Researcher: The feature that stands out at this site is a phenylalanine on a helix of the target, with an alanine beside it. The target is a DUF91 domain-containing protein from bacteria, and the binder is a 63-residue minibinder of three helices. I'll ask about changes to the binder, each made on the best design so far, the parent.

Target: MPLFKKKENKLLQIKEKSNPLEKDIQEATEQNLNEIFGLDYISSEFQLNGLRVDTLCFNKESNSFVIIEYKKDKSFSVIDQGFAYLSLMLNHKADFLLEYNERNKNKSLSRESVNWEQSRVIFISPSFTVHQKAAINFKNLPLELWEVHYYDEDLIEYEQIEPFENSENIETVTGGNKLINCELRNAISV

Starting binder: DKEEAKRILEEALERTKELAEEADENGSEEAARLALAVSMFIMEFVMNHLGADDFIEIFIRFQ

Folding the sequences together gives this model.
């Protein structure tokens, strides 16, 4: 989509830049989480059970943890990795609480105050494939896809990819949406 | 045998990755939906029969 800067009676095109390094996207996002997503930053590169969480965030409006992952690799499965990260949060709640409390020494978060049903995973990438985009067509999935685009004039665009209007049939095809919601509910009741 | 079950599931995940790649090459939403349905079935099986730690290991570390 062409973007223009208006100066009097002239339009000057602001051109899109080539894709930035993943670490540059992560740094810009982590420094502006409140402005972009309304999220509070907890930590970067959180290590747990030999796995690495790129950005760990907290949503104080929903009292829930949010994981943000930055991807340039076109071969990953959004649904598989998204639910693996959700499972990491729901099965290691004490570790996530500890990480929050160590980073926020003046504020303590109890296990009971966290709404684990609102846990989410956000994927950020310059682009997504057809298969990756299809994953967000499931209702009530706690997964989000966000495209990031860099432009001249120090402009950065964050755009959420929205599901298709025909997503109502996904529940019939997958059946698993209801089962996955049950698994999240069961994990919270432990 | 748990290690044999993991090996079989990892092979199945490799096949679903091939389906996803074909869907992307052809721009096929139908093939993408099929690959997603297979992934959801495998995910449900792992959660119900192997447990959460195996779920995390299989789905995060599988490339």
């Amino acid at each position: 989509m062409p973007l223009f800067k208006k100066k009097e009676n002239k339009l000057l095109q602001i051109k899109e830049k080539s894709n930035p390094l993943e670490k540059d996207i992560q740094e810009a996002t982590e420094q502006n989480l409140n402005e972009i997503f309304g999220l509070d930053y907890i930590s970067s590169e959180f290590q747990l059970n030999g796995l690495r969480v790129d950005t760990l965030c907290f949503n104080k409006e929903s009292n829930s943890f949010v994981i943000i992952e930055y991807k340039k690799d076109k071969s990953f499965s959004v649904i598989d990795q998204g639910f693996a990260y959700l499972s990491l949060m729901l099965n290691h709640k004490a570790d996530f609480l500890l990480e929050y409390n160590e980073r926020n020494k003046n504020k303590s978060l109890s296990r009971e105050s966290v709404n684990w049903e609102q846990s989410r995973v956000i994927f950020i990438s310059p682009s997504f494939t057809v298969h990756q985009k299809a994953a967000i067509n499931f209702k009530n999935l706690p997964l989000e896809l966000w495209e990031v685009h860099y432009y001249d004039e120090d402009l950065i665009e964050y755009e959420q990819i929205e599901p298709f209007e025909n997503s109502e049939n996904i529940e019939t095809v997958t059946g698993g949406n209801k089962l996955i919601n049950c698994e999240l509910r069961n994990a919270i009741s432990v | 045998d748990k290690e044999e079950a993991k090996r079989i599931l990892e092979e199945a995940l490799e096949r679903t990755k091939e389906l996803a790649e074909e869907a992307d090459e052809n721009g096929s939403e139908e093939a993408a939906r099929l690959a997603l349905a297979v992934s959801m079935f495998i995910m449900e099986f792992v959660m119900n029969h192997l447990g959460a730690d195996d779920f995390i290991e299989i789905f995060i570390r599988f490339q």

Modeller: That residue is Phe83, and the binder's Met43 and Phe55 both touch it. Around it, the target offers greasy side chains such as Ile79 and Leu88, and polar ones such as Asp80 and Thr129. Every structure and every binding outcome here is calculated; nothing has been measured.

Researcher: Start with D24L. Asp24, on the binder's first helix, hydrogen-bonds to Thr129 of the target and to the backbone of Val130 and His131. What does leucine do?

Modeller: The mutant is predicted to bind far worse, so the parent stays. The model finds no dependable placement, so there are no new contacts to read. Probably the loss is polar: leucine's side chain cannot hydrogen-bond.

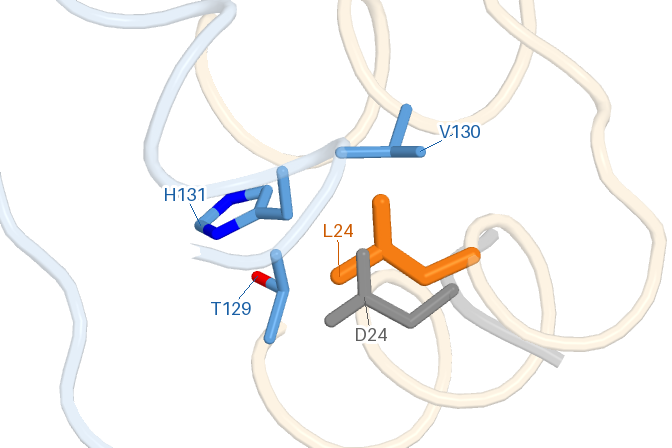
D24L beside target residues Thr129, Val130 and His131, with the old side chain gray, the new one orange and the target's residues blue. Only one of the repeated predictions is pictured each time, with dashes for its possible hydrogen bonds; a bond that most other predictions lack is treated as absent in the text.

Researcher: Next, A20T with F55V. Ala20, on helix 1, touches the target's His131; Phe55, on helix 3, rests against Phe83, Ala84 and Ser87.

Modeller: This pair is predicted to bind far worse, and the parent is unchanged. Again the placement is unreliable. Valine is smaller than phenylalanine and has no ring, which may matter beside Phe83, but the two changes can't be separated here.

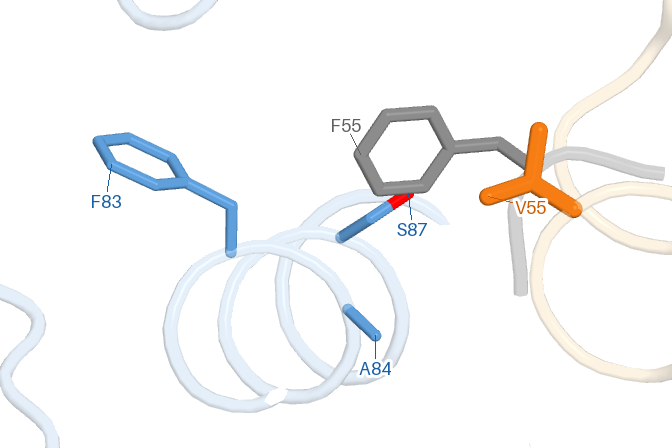
F55V near target residues Phe83, Ala84 and Ser87.

Researcher: What about L36I? Leu36 is in the middle helix, against the target's Ile79, His131, Ala134, Ala135 and Phe138.

Modeller: With isoleucine, the binder is predicted to bind better, and this mutant becomes the parent. Ile36 touches the same five residues, while the binder's Gln63 now reaches Gln81. The contacts hardly explain the gain; the side chain's different branching may suit the patch.

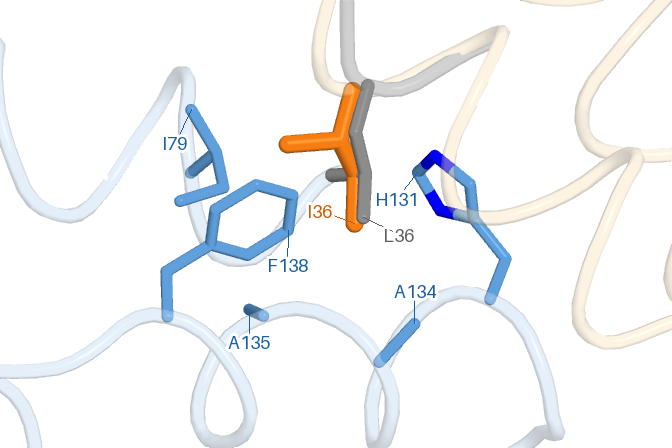
L36I among target residues Ile79, His131, Ala134, Ala135 and Phe138.

Researcher: Now four together: G27I, E29I, I36S and M40W. Gly27 and Glu29 only graze the target, near Val130. Ile36 has its five neighbours, and Met40, one turn along, touches Ile79, Phe138, Ile170 and Ile180.

Modeller: The combination is predicted to bind far worse; the parent remains. The binder shifts on the target. Ile27 meets His131 and Ile29 meets Val130, but Ser36 keeps only Ile79 and Ala135, plus a hydrogen bond to Ala135's backbone. Trp40 swings toward Phe83, Leu86 and Leu141, and Asp24 loses Thr129. Small, polar serine on a greasy patch is one plausible cost, though no single change can be blamed.

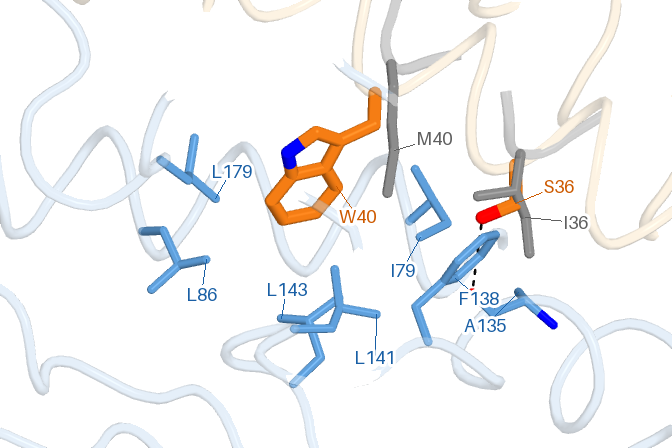
M40W and I36S, with target residues including Ile79, Leu86, Ala135, Phe138 and Leu141.

Researcher: Try M43I. Met43, on the middle helix, touches the target's Ile79 and Phe83.

Modeller: It is predicted to bind better, and it takes over as the parent. Ile43 keeps Phe83, drops Ile79 and gains Leu184. The binder resettles: Asp53 now hydrogen-bonds to His92 and Ile56 reaches Leu51, while Phe55 loses Ser87. With contacts both won and lost, the cause stays open, though isoleucine is still a greasy partner for Phe83.

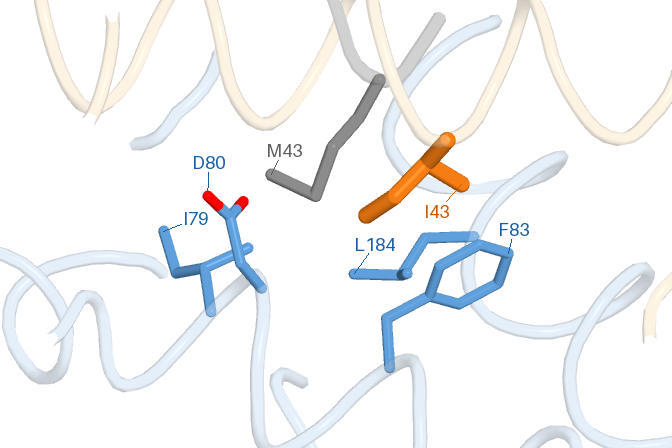
M43I near target residues Ile79, Asp80, Phe83 and Leu184.

Researcher: And T16S with F41W? Thr16, on helix 1, hydrogen-bonds to the target's Asp80; Phe41 has no lasting contact with the target.

Modeller: Together they are predicted to bind better, giving a new parent. Ser16 keeps the bond to Asp80, as its hydroxyl allows, and Trp41 still has no target contact. Asp24 gains a hydrogen bond to His131. Which change helps is not clear.

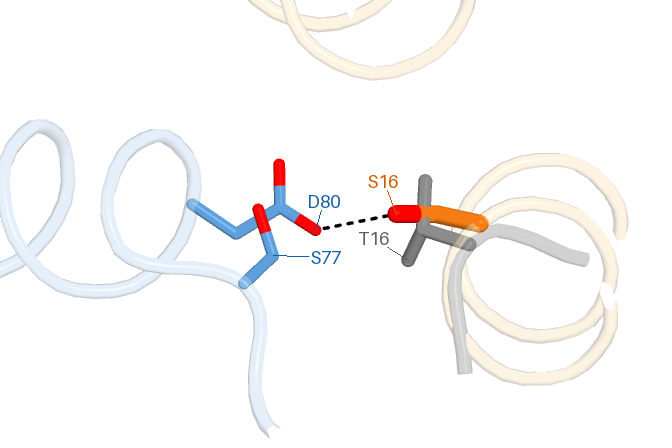
T16S near target residues Ser77 and Asp80.

Researcher: Then A20V, V46A, F55K and I60V. Ala20 touches His131, Val46 touches Phe83, Phe55 lies on Phe83 and Ala84, and Ile60, near the end of helix 3, meets Gly50 and Leu51.

Modeller: That mutant is predicted to bind far worse, so the parent holds. Val20 and Val60 keep their neighbours, but Ala46 reaches nothing and Lys55 just brushes Phe83. Asp24 and Asp53 also lose their hydrogen bonds to His131 and His92. A likely factor is weaker greasy contact with Phe83, since alanine is small and lysine charged, but the four changes remain tangled.

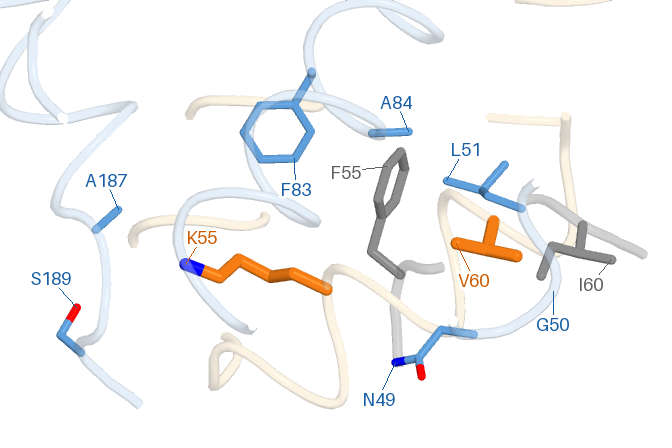
I60V and F55K, with target residues including Gly50, Leu51, Phe83 and Ala84.

Researcher: What of V46I with M47Y? Val46 touches Phe83, and its neighbour Met47 touches Ala187.

Modeller: The pair is predicted to bind far worse, and the parent stands. Ile46 still meets Phe83, and Tyr47 touches Asn186 as well as Ala187. Elsewhere, Asp24 loses its hydrogen bonds to Ser75 and His131, and the binder's Glu44 comes close to the target's Glu183. Two negative charges near each other may be part of the penalty.

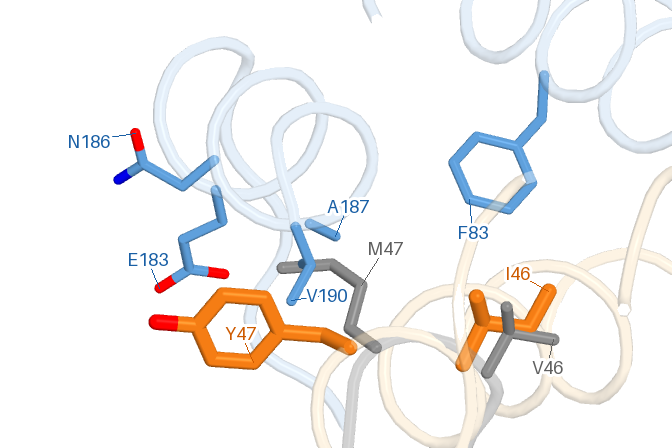
M47Y and V46I near target residues Phe83, Glu183, Asn186, Ala187 and Val190.

Researcher: Take F55Y alone. Phe55 rests on Phe83 and Ala84.

Modeller: It is predicted to bind about as well as the parent, which is kept. Tyr55 holds both contacts and adds a hydrogen bond to Asp80's backbone. Tyrosine keeps the ring and brings a hydroxyl, which probably explains why the swap is tolerated.

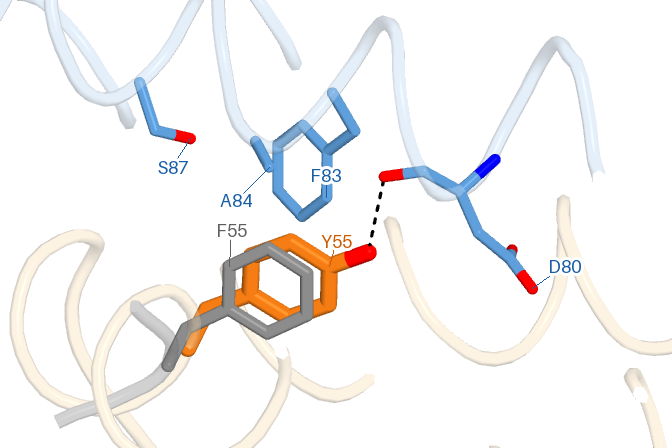
F55Y among target residues Asp80, Phe83, Ala84 and Ser87.

Researcher: Another four: A32L, R33M, V46I and D53E. On the middle helix, Ala32 touches Val130 and His131, Arg33 touches Val173 and Val46 touches Phe83. On helix 3, Asp53 hydrogen-bonds to Asn49 and His92.

Modeller: Binding is predicted to be far worse, and the parent is retained. Leu32 meets His131 and Ala134, while Met33 and Ile46 keep their partners. Glu53 only skims Asn49 and His92, and Ile36 loses Ile79 and Ala135. Glutamate has aspartate's charge but is longer, which may spoil the fit; the contacts alone can't single it out.

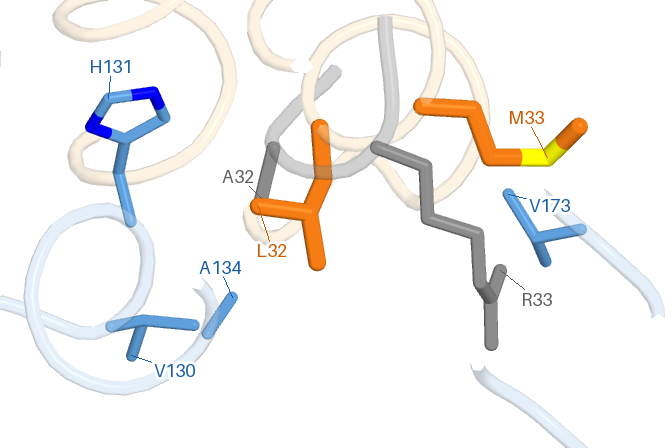
A32L and R33M near target residues Val130, His131, Ala134 and Val173.

Researcher: How about A32G plus F55G, at Ala32 beside Val130 and His131, and Phe55 on Phe83 and Ala84?

Modeller: This mutant is predicted to bind far worse; the parent doesn't change. The model cannot place it dependably. Glycine has no side chain to offer at either position, so losing the ring near Phe83 is a reasonable suspect, though not an isolated one.

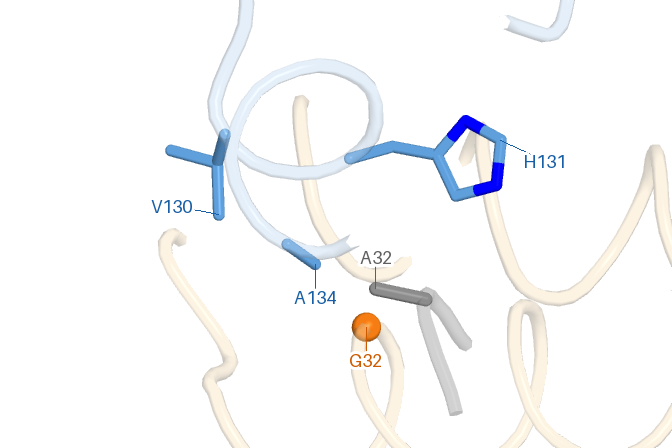
A32G near target residues Val130, His131 and Ala134.

Researcher: F59M next. Phe59, on helix 3, touches the target's Leu51, Asp80, Gln81 and Ala84.

Modeller: It is predicted to bind worse, so the parent stays in place. Met59 keeps three of those neighbours but loses Leu51. Methionine is greasy but has no ring, and that probably costs some contact.

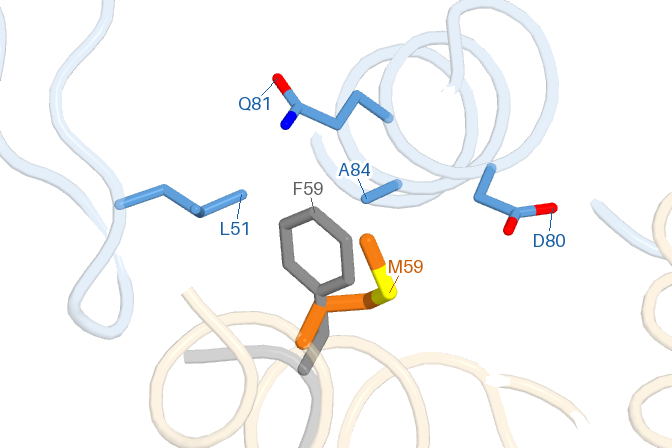
F59M among target residues Leu51, Asp80, Gln81 and Ala84.

Researcher: And A37G, on the middle helix, where Ala37 has no lasting target contact?

Modeller: Predicted binding is about the same, and the parent is kept. Gly37 touches nothing on the target either. Asp24 trades His131's side chain for its backbone, and Met40 picks up Ile170. With no direct contact at stake, a small effect is unsurprising.

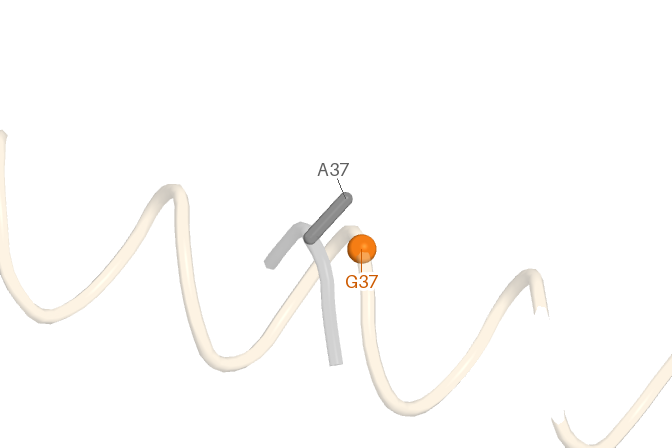
A37G, with no target residue close enough to be drawn.

Researcher: Now K17N, M40F, G51S and F55Y. Lys17 and Gly51 have no steady target contact. Met40 touches Ile79, Leu141 and Ile180, and Phe55 lies on Phe83 and Ala84.

Modeller: The set is predicted to bind better and becomes the parent. Phe40 touches Ile79, Phe138, Leu141, Ile170, Thr174 and Ile180. Tyr55 again bonds to Asp80's backbone, and Asn17 and Ser51 stay clear of the target. F55Y alone made little difference, so the broader greasy contact of Phe40's ring is a likelier source, but that change is not tested by itself.

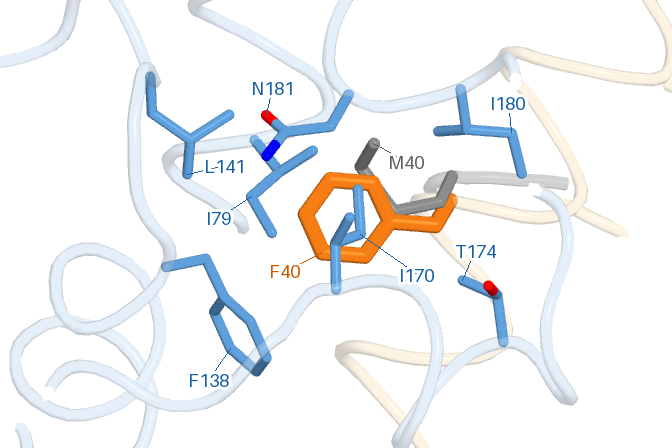
M40F, with target residues including Ile79, Phe138, Leu141, Ile170, Thr174 and Ile180.

Researcher: Does E21W matter? Glu21, on helix 1, just grazes Ser75.

Modeller: It is predicted to bind about equally well, and the parent stays. Trp21 also merely grazes Ser75, so a large ring here finds little to hold.

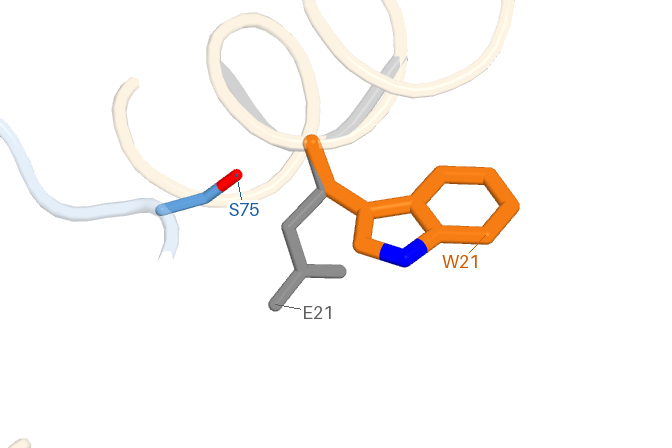
E21W near target residue Ser75.

Researcher: A52H, then. Ala52, at the start of helix 3, touches Asn91.

Modeller: Predicted binding is essentially unchanged, so the parent remains. His52 touches Phe83, Ser87 and Asn91 and hydrogen-bonds to Ser87. Why these extra contacts bring no gain, the model doesn't show.

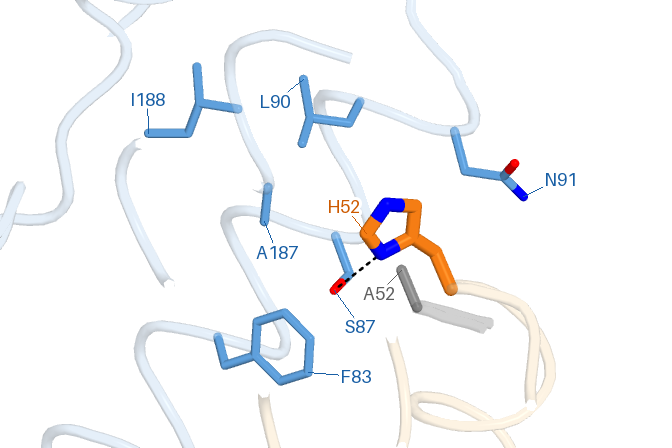
A52H, with target residues including Phe83, Ser87 and Asn91.

Researcher: What if Ile36, on Ile79, His131, Ala134, Ala135 and Phe138, becomes arginine: I36R?

Modeller: That is predicted to bind far worse, and the parent is untouched. No dependable placement emerges. A long, charged side chain probably suits this mostly greasy patch badly.

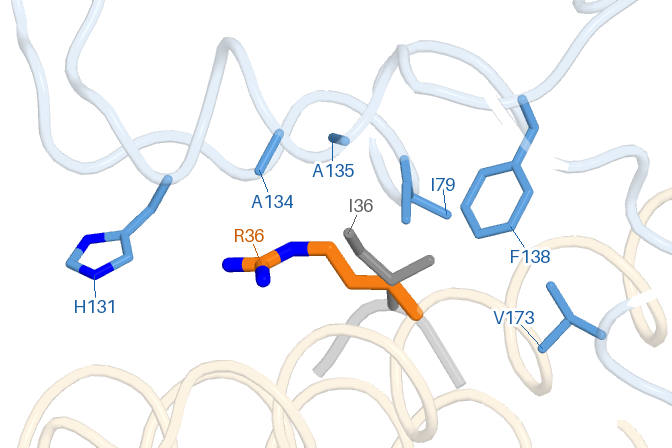
I36R, with target residues including Ile79, His131, Ala134, Ala135 and Phe138.

Researcher: And Q63V, at the binder's last residue, which has no steady target contact?

Modeller: It is predicted to bind about as well as the parent, which is kept. Val63 has no steady contact either, so there is little to gain or lose.

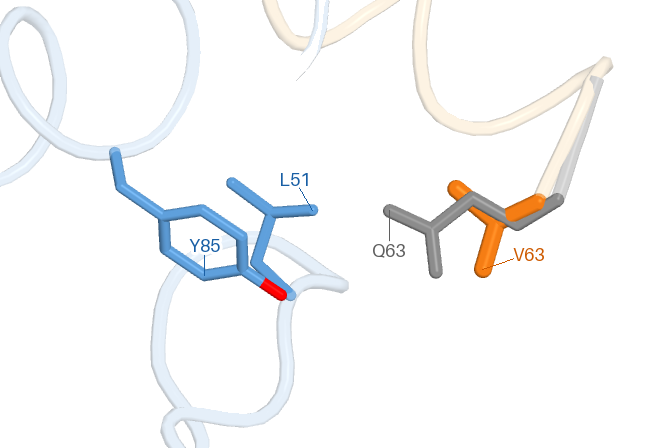
Q63V near target residues Leu51 and Tyr85.

Researcher: So which design is best overall?

Modeller: The mutant that brought in K17N, M40F, G51S and F55Y. It also carries L36I, M43I, T16S and F41W, and it is predicted to bind far better than the starting design.

Final binder: DKEEAKRILEEALERSNELAEEADENGSEEAARLAIAVSFWIIEFVMNHLSADDYIEIFIRFQ

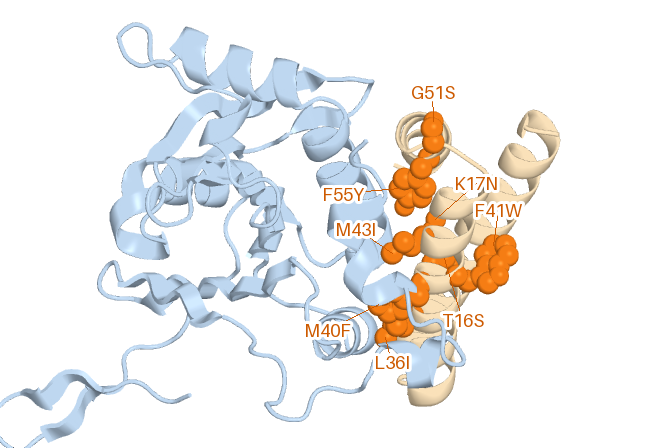
The whole final complex, with the target pale blue, the binder pale orange and the side chains that differ from the start as orange spheres.

Researcher: What does this target want from a binder?

Modeller: The predictions favor a greasy middle helix. Position 36 is the clearest case: isoleucine beats leucine, and arginine fails. Isoleucine is also preferred to methionine at 43, against Phe83. Position 40 seems to suit phenylalanine, though only a combined mutant supports that.

On helix 3, the predictions favor a ring at 55, where phenylalanine and tyrosine do equally well; valine, lysine and glycine appear only in failing combinations. Phenylalanine is preferred to methionine at 59.

Polar contacts matter at the edges. Asp24 should stay, since leucine alone is ruinous in the model. Keeping Asp53 near Asn49 and His92, and a small hydroxyl at 16 for Asp80, looks sensible but is less firmly supported. Changes at 20, 32 and 46 appear only in failing mixtures, so caution there is reasonable, not proven.

Positions 21, 37, 52 and 63 tolerate the single changes tried. Above all, avoid putting charge into the greasy patch around Ile79 and Phe138, or giving up Asp24's hydrogen bonds.